# Substitutions in a minibinder against a response regulatory domain-containing protein

The target is a response regulatory domain-containing protein.

Target sequence: MKSVLLIEDDKLISSLVRFRLNKEGYHVTTVEDGIQGLDAIENGHHDLIITDVMIPYKNGIEIINHSKKINPKIPVIVLSSLGEEEATVIKAFEMGASDFIPKPFNPNELSVRVNRLLRH

Starting binder sequence: SLAELVERLIAVLEKYPHETERLAEAFAGVVAAQADPEESEENIRDNERLRQAIRSLDAAVIYEILAKYVGEEGENVAANLVDEVVEEEENQ

Modelled complex:
């Protein structure tokens, strides 16, 4: 069973993501801030990371950087809010983000992107 | 029941109108997740209708869309979304 780490402080978004990805057979671990996110990356084993750019204490850019230092091949999907600067999204890709999904998003689209990155 | 869910959603939206966009997108997400993946332009239009109905507190249209797409599991998820908003607001 593939494991997904979701770093998202909005419980409605996290519930929706869990609902959709659980239907695909993924195990989803949810944390609500960047400190918990970094801890989960360091002390857990996950096959894919989904992180909001704007999360408490550490931003998504820091999550990408840290995750790639520990596992350079781990796929990272970034969730970006409407109104976030284009420069921040570009920087996420420069730091190694695998994909990004603007909010609000279709959970089926998220599922397709997760499936593509975890195929195999 | 679905009718009770819609009544509770309307009550929460009236009490916490600043949560309207958040709940509209969450409910639209539940509908999308339960819709046929080979979905049509109809699913897209119904999702837009649902968002607008939530913004305008149109209980009849909300009920119509949820009844069309949402089964028991999705109804439970949607009810939990409403409960989560209430818990957050009561803890402020």
């Amino acid at each position: 069973m593939k494991s997904v780490l979701l770093i998202e402080d909005d419980k409605l978004i996290s519930s929706l993501v869990r609902f959709r990805l659980n239907k695909e057979g993924y195990h989803v671990t949810t944390v609500e801030d960047g400190i918990q996110g970094l801890d989960a990356i360091e002390n857990g084993h996950h096959d894919l990371i989904i992180t909001d750019v704007m999360i408490p204490y550490k931003n998504g850019i820091e999550i990408i950087n840290h995750s790639k230092k520990i596992n350079p091949k781990i796929p990272v999907i970034v969730l970006s809010s409407l109104g976030e600067e284009e420069a921040t999204v570009i920087k996420a890709f420069e730091m190694g983000a695998s994909d990004f999904i603007p909010k609000p998003f279709n959970p089926n689209e998220l599922s397709v992107r997760v499936n593509r990155l975890l195929r195999h | 029941s679905l009718a009770e869910l819609v009544e509770r959603l309307i009550a929460v939206l009236e009490k916490y109108p600043h949560e309207t966009e958040r709940l509209a997108e969450a409910f639209a997400g539940v509908v999308a997740a339960q819709a046929d993946p080979e979905e049509s332009e109809e699913n897209i239009r119904d999702n837009e209708r649902l968002r607008q109905a939530i913004r305008s507190l149109d209980a009849a249209v909300i009920y119509e869309i949820l009844a069309k797409y949402v089964g028991e599991e999705g109804e439970n998820v949607a009810a939990n979304l409403v409960d989560e908003v209430v818990e957050e607001e009561e803890n402020q």

All structures and outcomes here are computed, by predicting each complex and evaluating its interface, rather than measured.

## G74->S

What does serine do in place of G74, on the binder's helix 5?

Prediction: Predicted binding is reduced. G74 only grazes the target's F19, and the serine design cannot be placed reliably on the target. There may be little room for a side chain here.

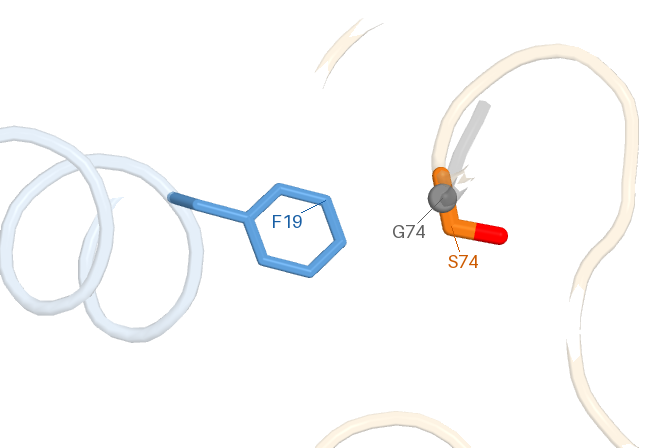
G74->S near target F19, with the old residue gray, the new one orange and target residues blue. The close-ups each come from a single predicted structure, whose polar contacts are dashed; the text counts only contacts that most of the models share.

## G29->S/G74->R

What about serine at 29, on helix 2, together with arginine at 74?

Prediction: This is a far poorer predicted binder. G29 lightly touches target L16 and P107, and replacing both glycines leaves no dependable model of the complex. Crowding is plausible, though neither substitution can be singled out.

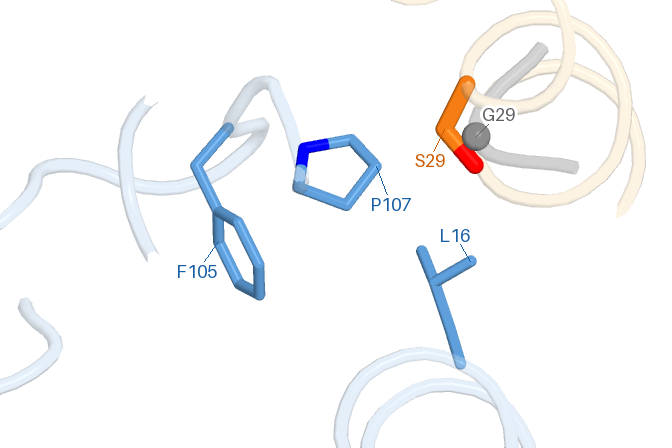
G29->S laid onto the earlier design's pose, with target L16, F105 and P107.

## G29->E

How does glutamate fare at position 29?

Prediction: It is predicted to weaken binding. E29 forms a hydrogen bond to target S15 and a salt bridge with target R18, but the binder sits differently. The new polar contacts apparently do not make up for leaving the arrangement that glycine allows.

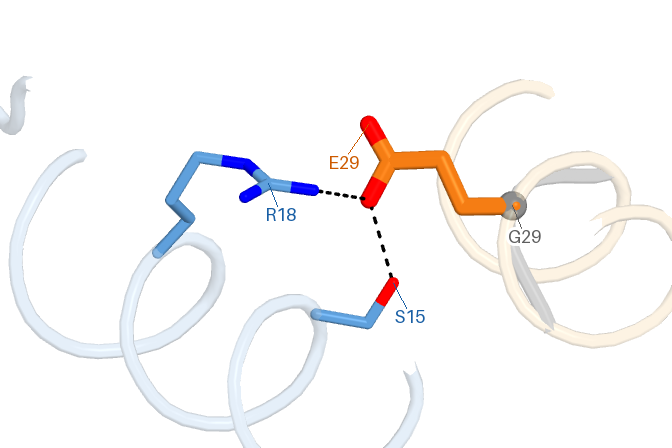
G29->E with target S15 and R18, the old binder laid onto the new pose.

## A32->G

What happens when A32, on helix 2, becomes glycine?

Prediction: Predicted binding is greatly reduced. A32 rests against target P107 while its backbone hydrogen-bonds to target N108; with glycine, the binder's placement is uncertain. Losing the methyl group may both remove packing and loosen the helix.

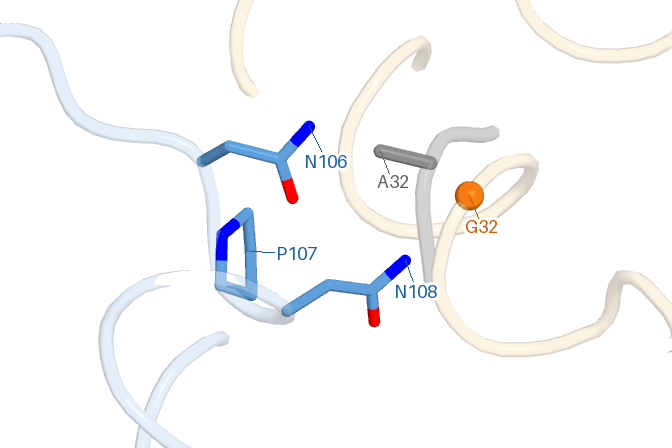
A32->G beside target N106, P107 and N108.

## G29->L/A33->L

How do leucines at 29 and 33 affect the design?

Prediction: Together they are predicted to weaken binding severely. A33 lies against target F19, its backbone hydrogen-bonded to target K23. The leucine design has no convincing bound arrangement, perhaps because the added bulk holds helix 2 away from the target.

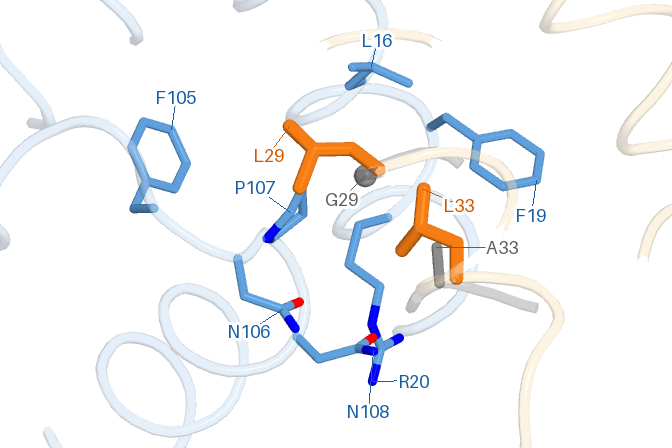
G29->L/A33->L among target L16, F19, R20 and F105 through N108.

## E84->I

What if isoleucine replaces E84 on helix 5?

Prediction: Predicted binding is greatly improved. E84 packs against target K11, whereas I84 meets both K11 and L12. A hydrophobic side chain probably suits the leucine and the lysine's hydrocarbon stem better than a carboxylate does, despite lysine's positive charge. This becomes the working design.

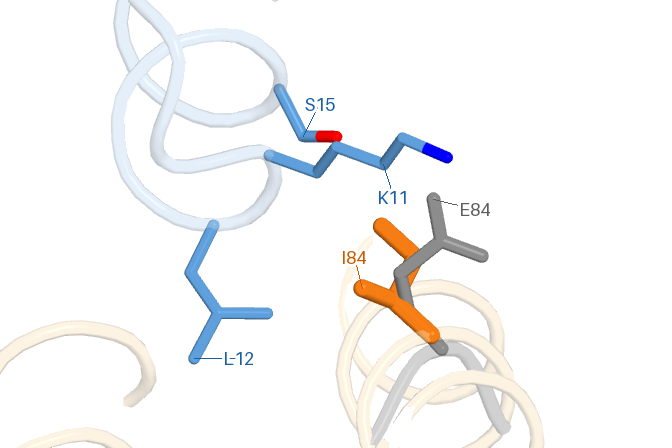
E84->I with target K11, L12 and S15.

## V77->W

What does tryptophan do at position 77 of helix 5?

Prediction: The design is a much poorer predicted binder. V77 contacts target F19. W77 also reaches target L16 and S15, hydrogen-bonding to the serine, but the binder's Q34 loses its contact with F19. The large ring may disturb the neighbouring fit, and V77 stays.

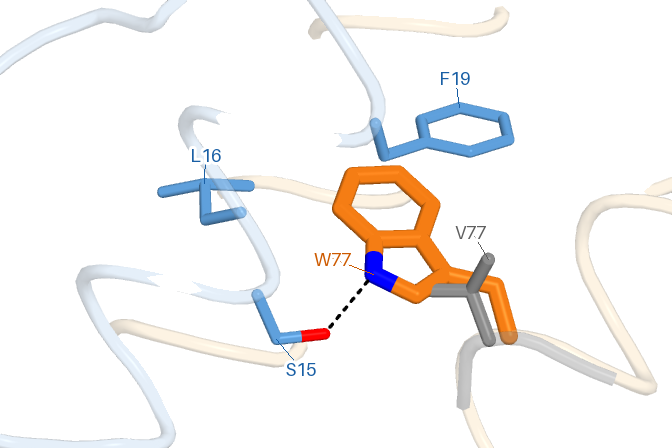
V77->W against target S15, L16 and F19.

## D36->G/N47->Q

What follows from glycine at loop position 36 and glutamine at 47, on helix 3?

Prediction: The pair is predicted to strengthen binding. Neither original residue contacts the target consistently. Now the G36 backbone and the binder's E39 both hydrogen-bond to target N108, while Q47 brushes target N106. Binder A33 gains packing with target R20 and loses its backbone bond to K23.

Glycine's flexibility may let the loop settle closer, although neither substitution is tested alone. Both join E84->I in the working design.

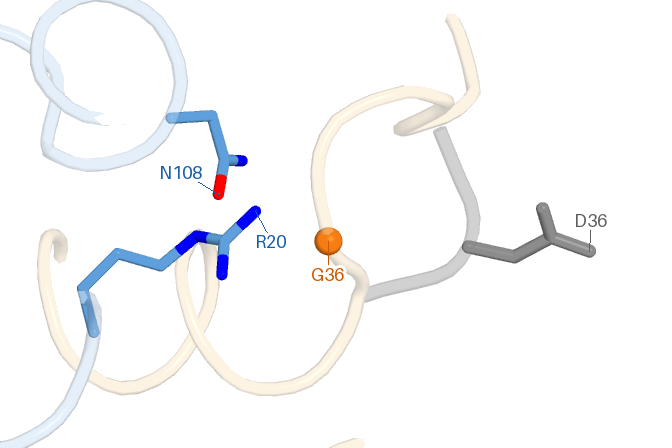
D36->G with target R20 and N108, the old binder laid onto the new pose.

## E73->F/N80->K

How do phenylalanine at 73 and lysine at 80 fare on helix 5?

Prediction: Predicted binding is sharply reduced. E73 packs against target F19, but F73 only skims it, and binder Q34 loses that contact too. Position 80 remains marginal to target S15, while binder A33 regains its backbone bond to target K23. Poorer packing around F19 may explain the pair's cost.

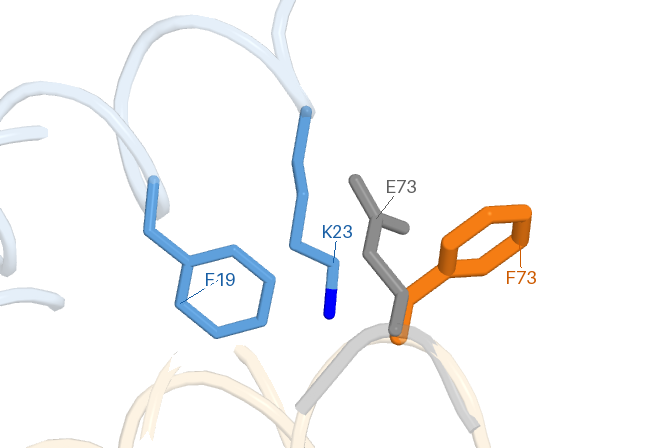
E73->F near target F19 and K23.

## A33->G

What is the effect of glycine at position 33?

Prediction: It makes a far poorer predicted binder. A33 sits against target F19 and R20, whereas G33 makes only glancing contact with target K23 and N108. Binder Q34 also leaves F19. Even a methyl group seems to matter here, for packing or for helix stability.

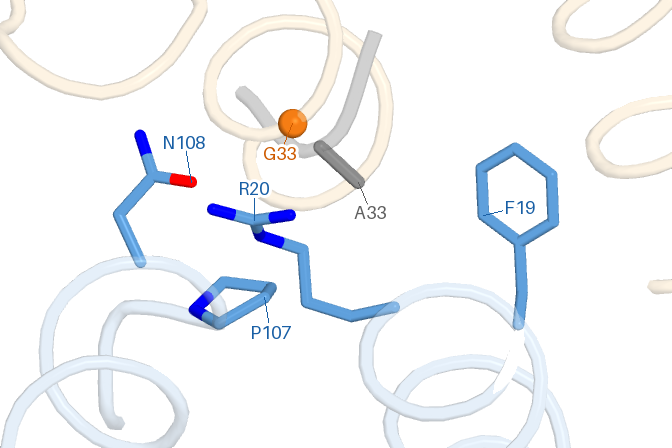
A33->G with target F19, R20, P107 and N108.

## A33->I

And isoleucine at the same position?

Prediction: Predicted binding is improved. I33 keeps target F19 and R20 and extends to K23 and P107, probably filling space that alanine leaves empty. The binder's E73 gains a salt bridge with K23, though its A32 no longer packs against P107. The working design takes up A33->I.

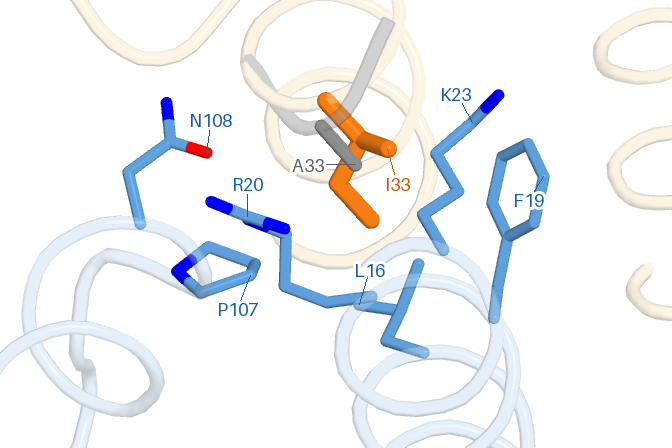
A33->I among target L16, F19, R20, K23, P107 and N108.

## I33->E

What if position 33 carries glutamate?

Prediction: This is predicted to weaken binding substantially. E33 still lies against target F19, R20 and P107 and forms a salt bridge with K23. However, binder Q34 loses F19, and binder E39 loses its bond to target N108. Partly burying a charge probably costs more than the salt bridge returns.

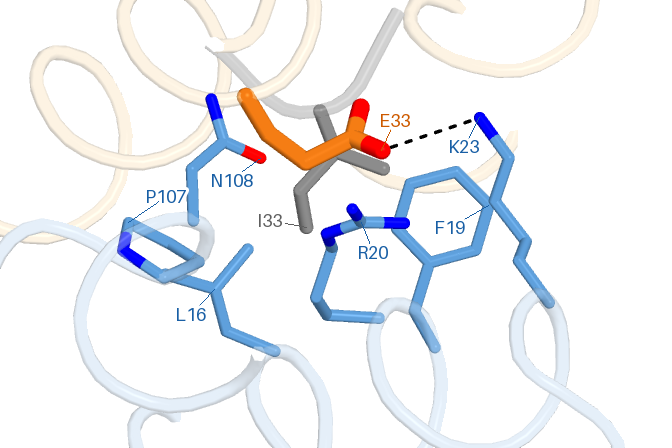
I33->E among target L16, F19, R20, K23, P107 and N108.

## I33->L/V85->W

How does the design respond to leucine at 33 and tryptophan at 85?

Prediction: It becomes a much poorer predicted binder. V85, on helix 5, normally contacts target L12, but this design yields no trustworthy complex. Leucine's different branching, tryptophan's bulk or both could be responsible.

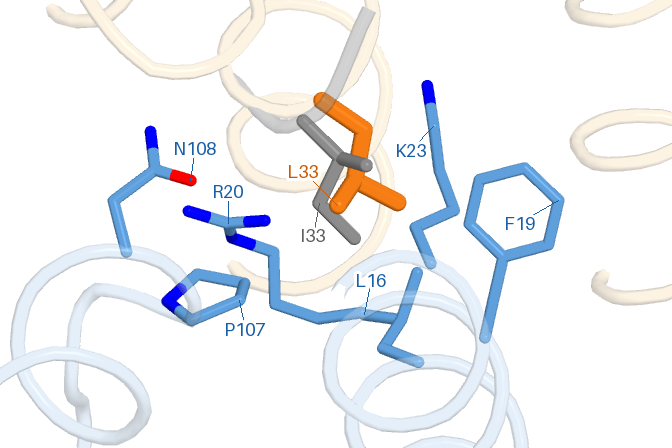
I33->L with target L16, F19, R20, K23, P107 and N108.

## R8->K

What does exchanging arginine for lysine do on helix 1?

Prediction: Predicted binding is essentially unchanged. Neither residue makes lasting contact with the target, and the positive charge is preserved. The working design keeps R8.

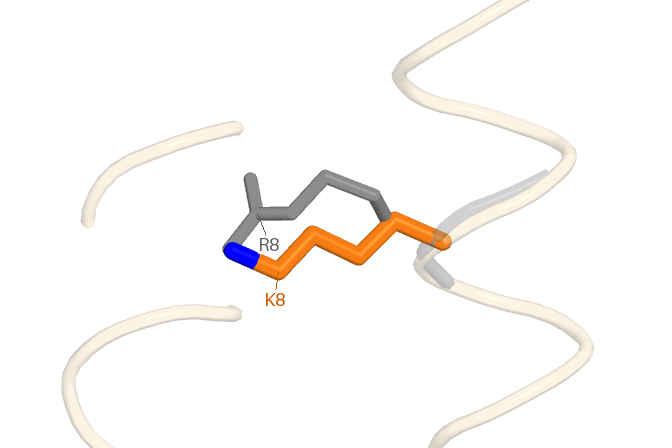
R8->K, with no target residue close enough to be drawn.

## R22->M

What happens with methionine at position 22 of helix 2?

Prediction: Predicted binding is strongly reduced. R22 forms a salt bridge with target D10 and lies along target L12. Methionine keeps the packing but cannot pair with the aspartate, which is the likely cost. Binder L23 also loses contact with L12.

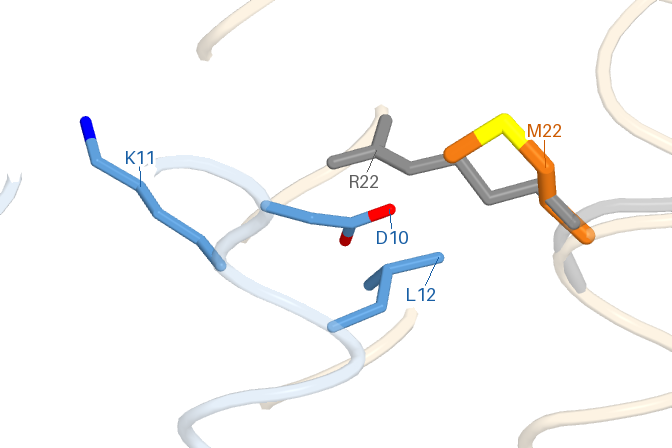
R22->M beside target D10, K11 and L12.

## R22->Q/E39->D

What about glutamine at 22 with aspartate at loop position 39?

Prediction: The result is a poorer predicted binder. Q22 retains target L12 without the D10 salt bridge, while D39 preserves hydrogen bonds to target N106 and N108. On the binder, L23 and A26 lose L12, and G36 loses its bond to N108. Either substitution could contribute.

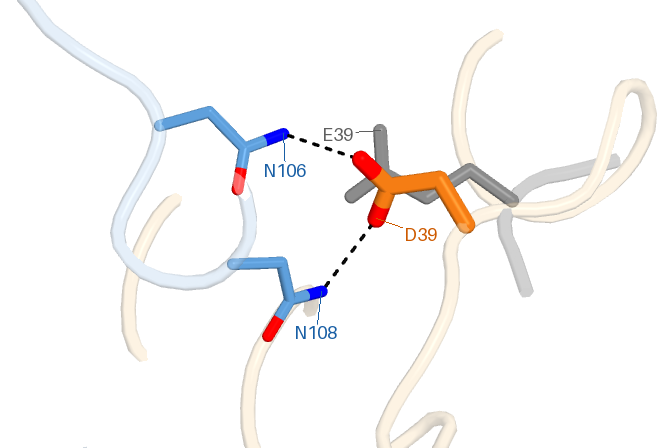
E39->D with target N106 and N108.

## E73->D

How does a shorter acidic side chain fare at 73?

Prediction: Predicted binding stays about the same. Like E73, D73 contacts target F19 and pairs with target K23. Binder L23 loses target L12 here too, suggesting that this contact is dispensable. E73 is retained.

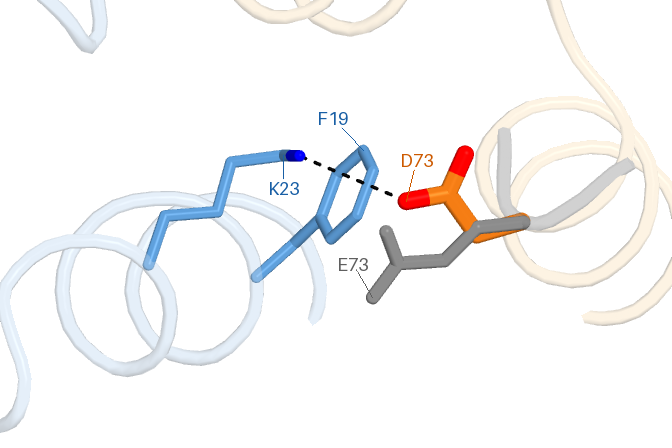
E73->D beside target F19 and K23.

## R22->K/I33->S

What comes of lysine at 22 and serine at 33?

Prediction: The pair is predicted to weaken binding greatly. No reliable bound structure emerges, so contacts cannot settle why. Lysine may not reproduce arginine's pairing with target D10, and small, polar serine is unlikely to replace isoleucine's packing around target F19.

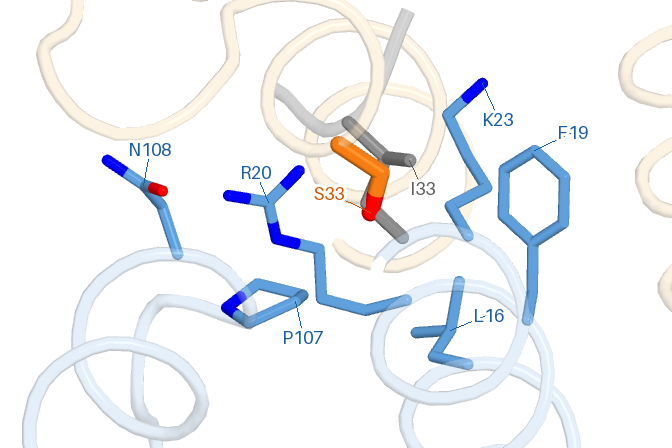
I33->S among target L16, F19, R20, K23, P107 and N108.

## I84->V

What does valine do at position 84?

Prediction: It leaves predicted binding roughly unchanged. V84 meets target K11 and L12 as I84 does, so a smaller branched hydrophobic residue appears sufficient. The working design keeps I84.

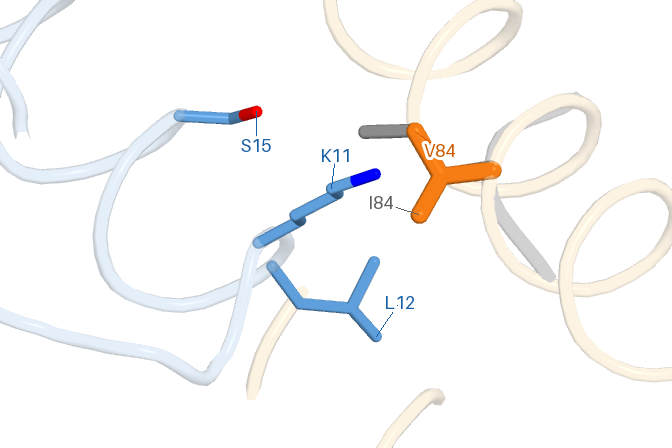
I84->V with target K11, L12 and S15.

## The final design: A33->I/D36->G/N47->Q/E84->I

The best design in the series carries these four substitutions. It is a far better predicted binder than the starting sequence, and its interface is modelled with confidence.

Final sequence: SLAELVERLIAVLEKYPHETERLAEAFAGVVAIQAGPEESEENIRDQERLRQAIRSLDAAVIYEILAKYVGEEGENVAANLVDIVVEEEENQ

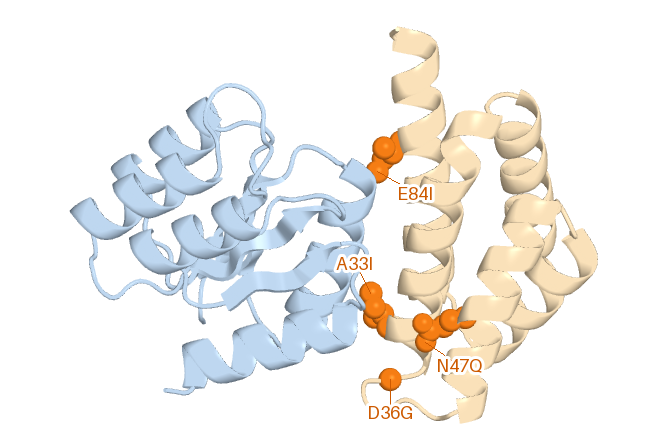
The final complex, with the target pale blue, the binder pale orange and side chains that differ from the start as orange spheres.

## What this target wants from a binder

The predictions favor moderately sized hydrophobic side chains on binder helices 2 and 5, around target L12 and F19. Isoleucine or valine suits position 84, joining binder A26, L81 and V85 at L12. At position 33, isoleucine does better than alanine, while glycine and glutamate do poorly. Binder Q34 and V77 also cover F19, and several much poorer designs share the loss of the Q34 contact.

Around this packing, the favored polar residues are arginine at 22, paired with target D10, and either acidic residue at 73, paired with target K23. The binder loop containing G36 and E39 supplies hydrogen bonds to the target's N106 and N108, although the gain with G36 is seen only together with Q47.

The predictions favor keeping glycine at 29 and 74, and avoiding it at 32 and 33. They also argue against tryptophan at 77 and against removing the charge at 22. An added hydrogen bond or salt bridge is no guarantee of better predicted binding when the surrounding fit is disturbed.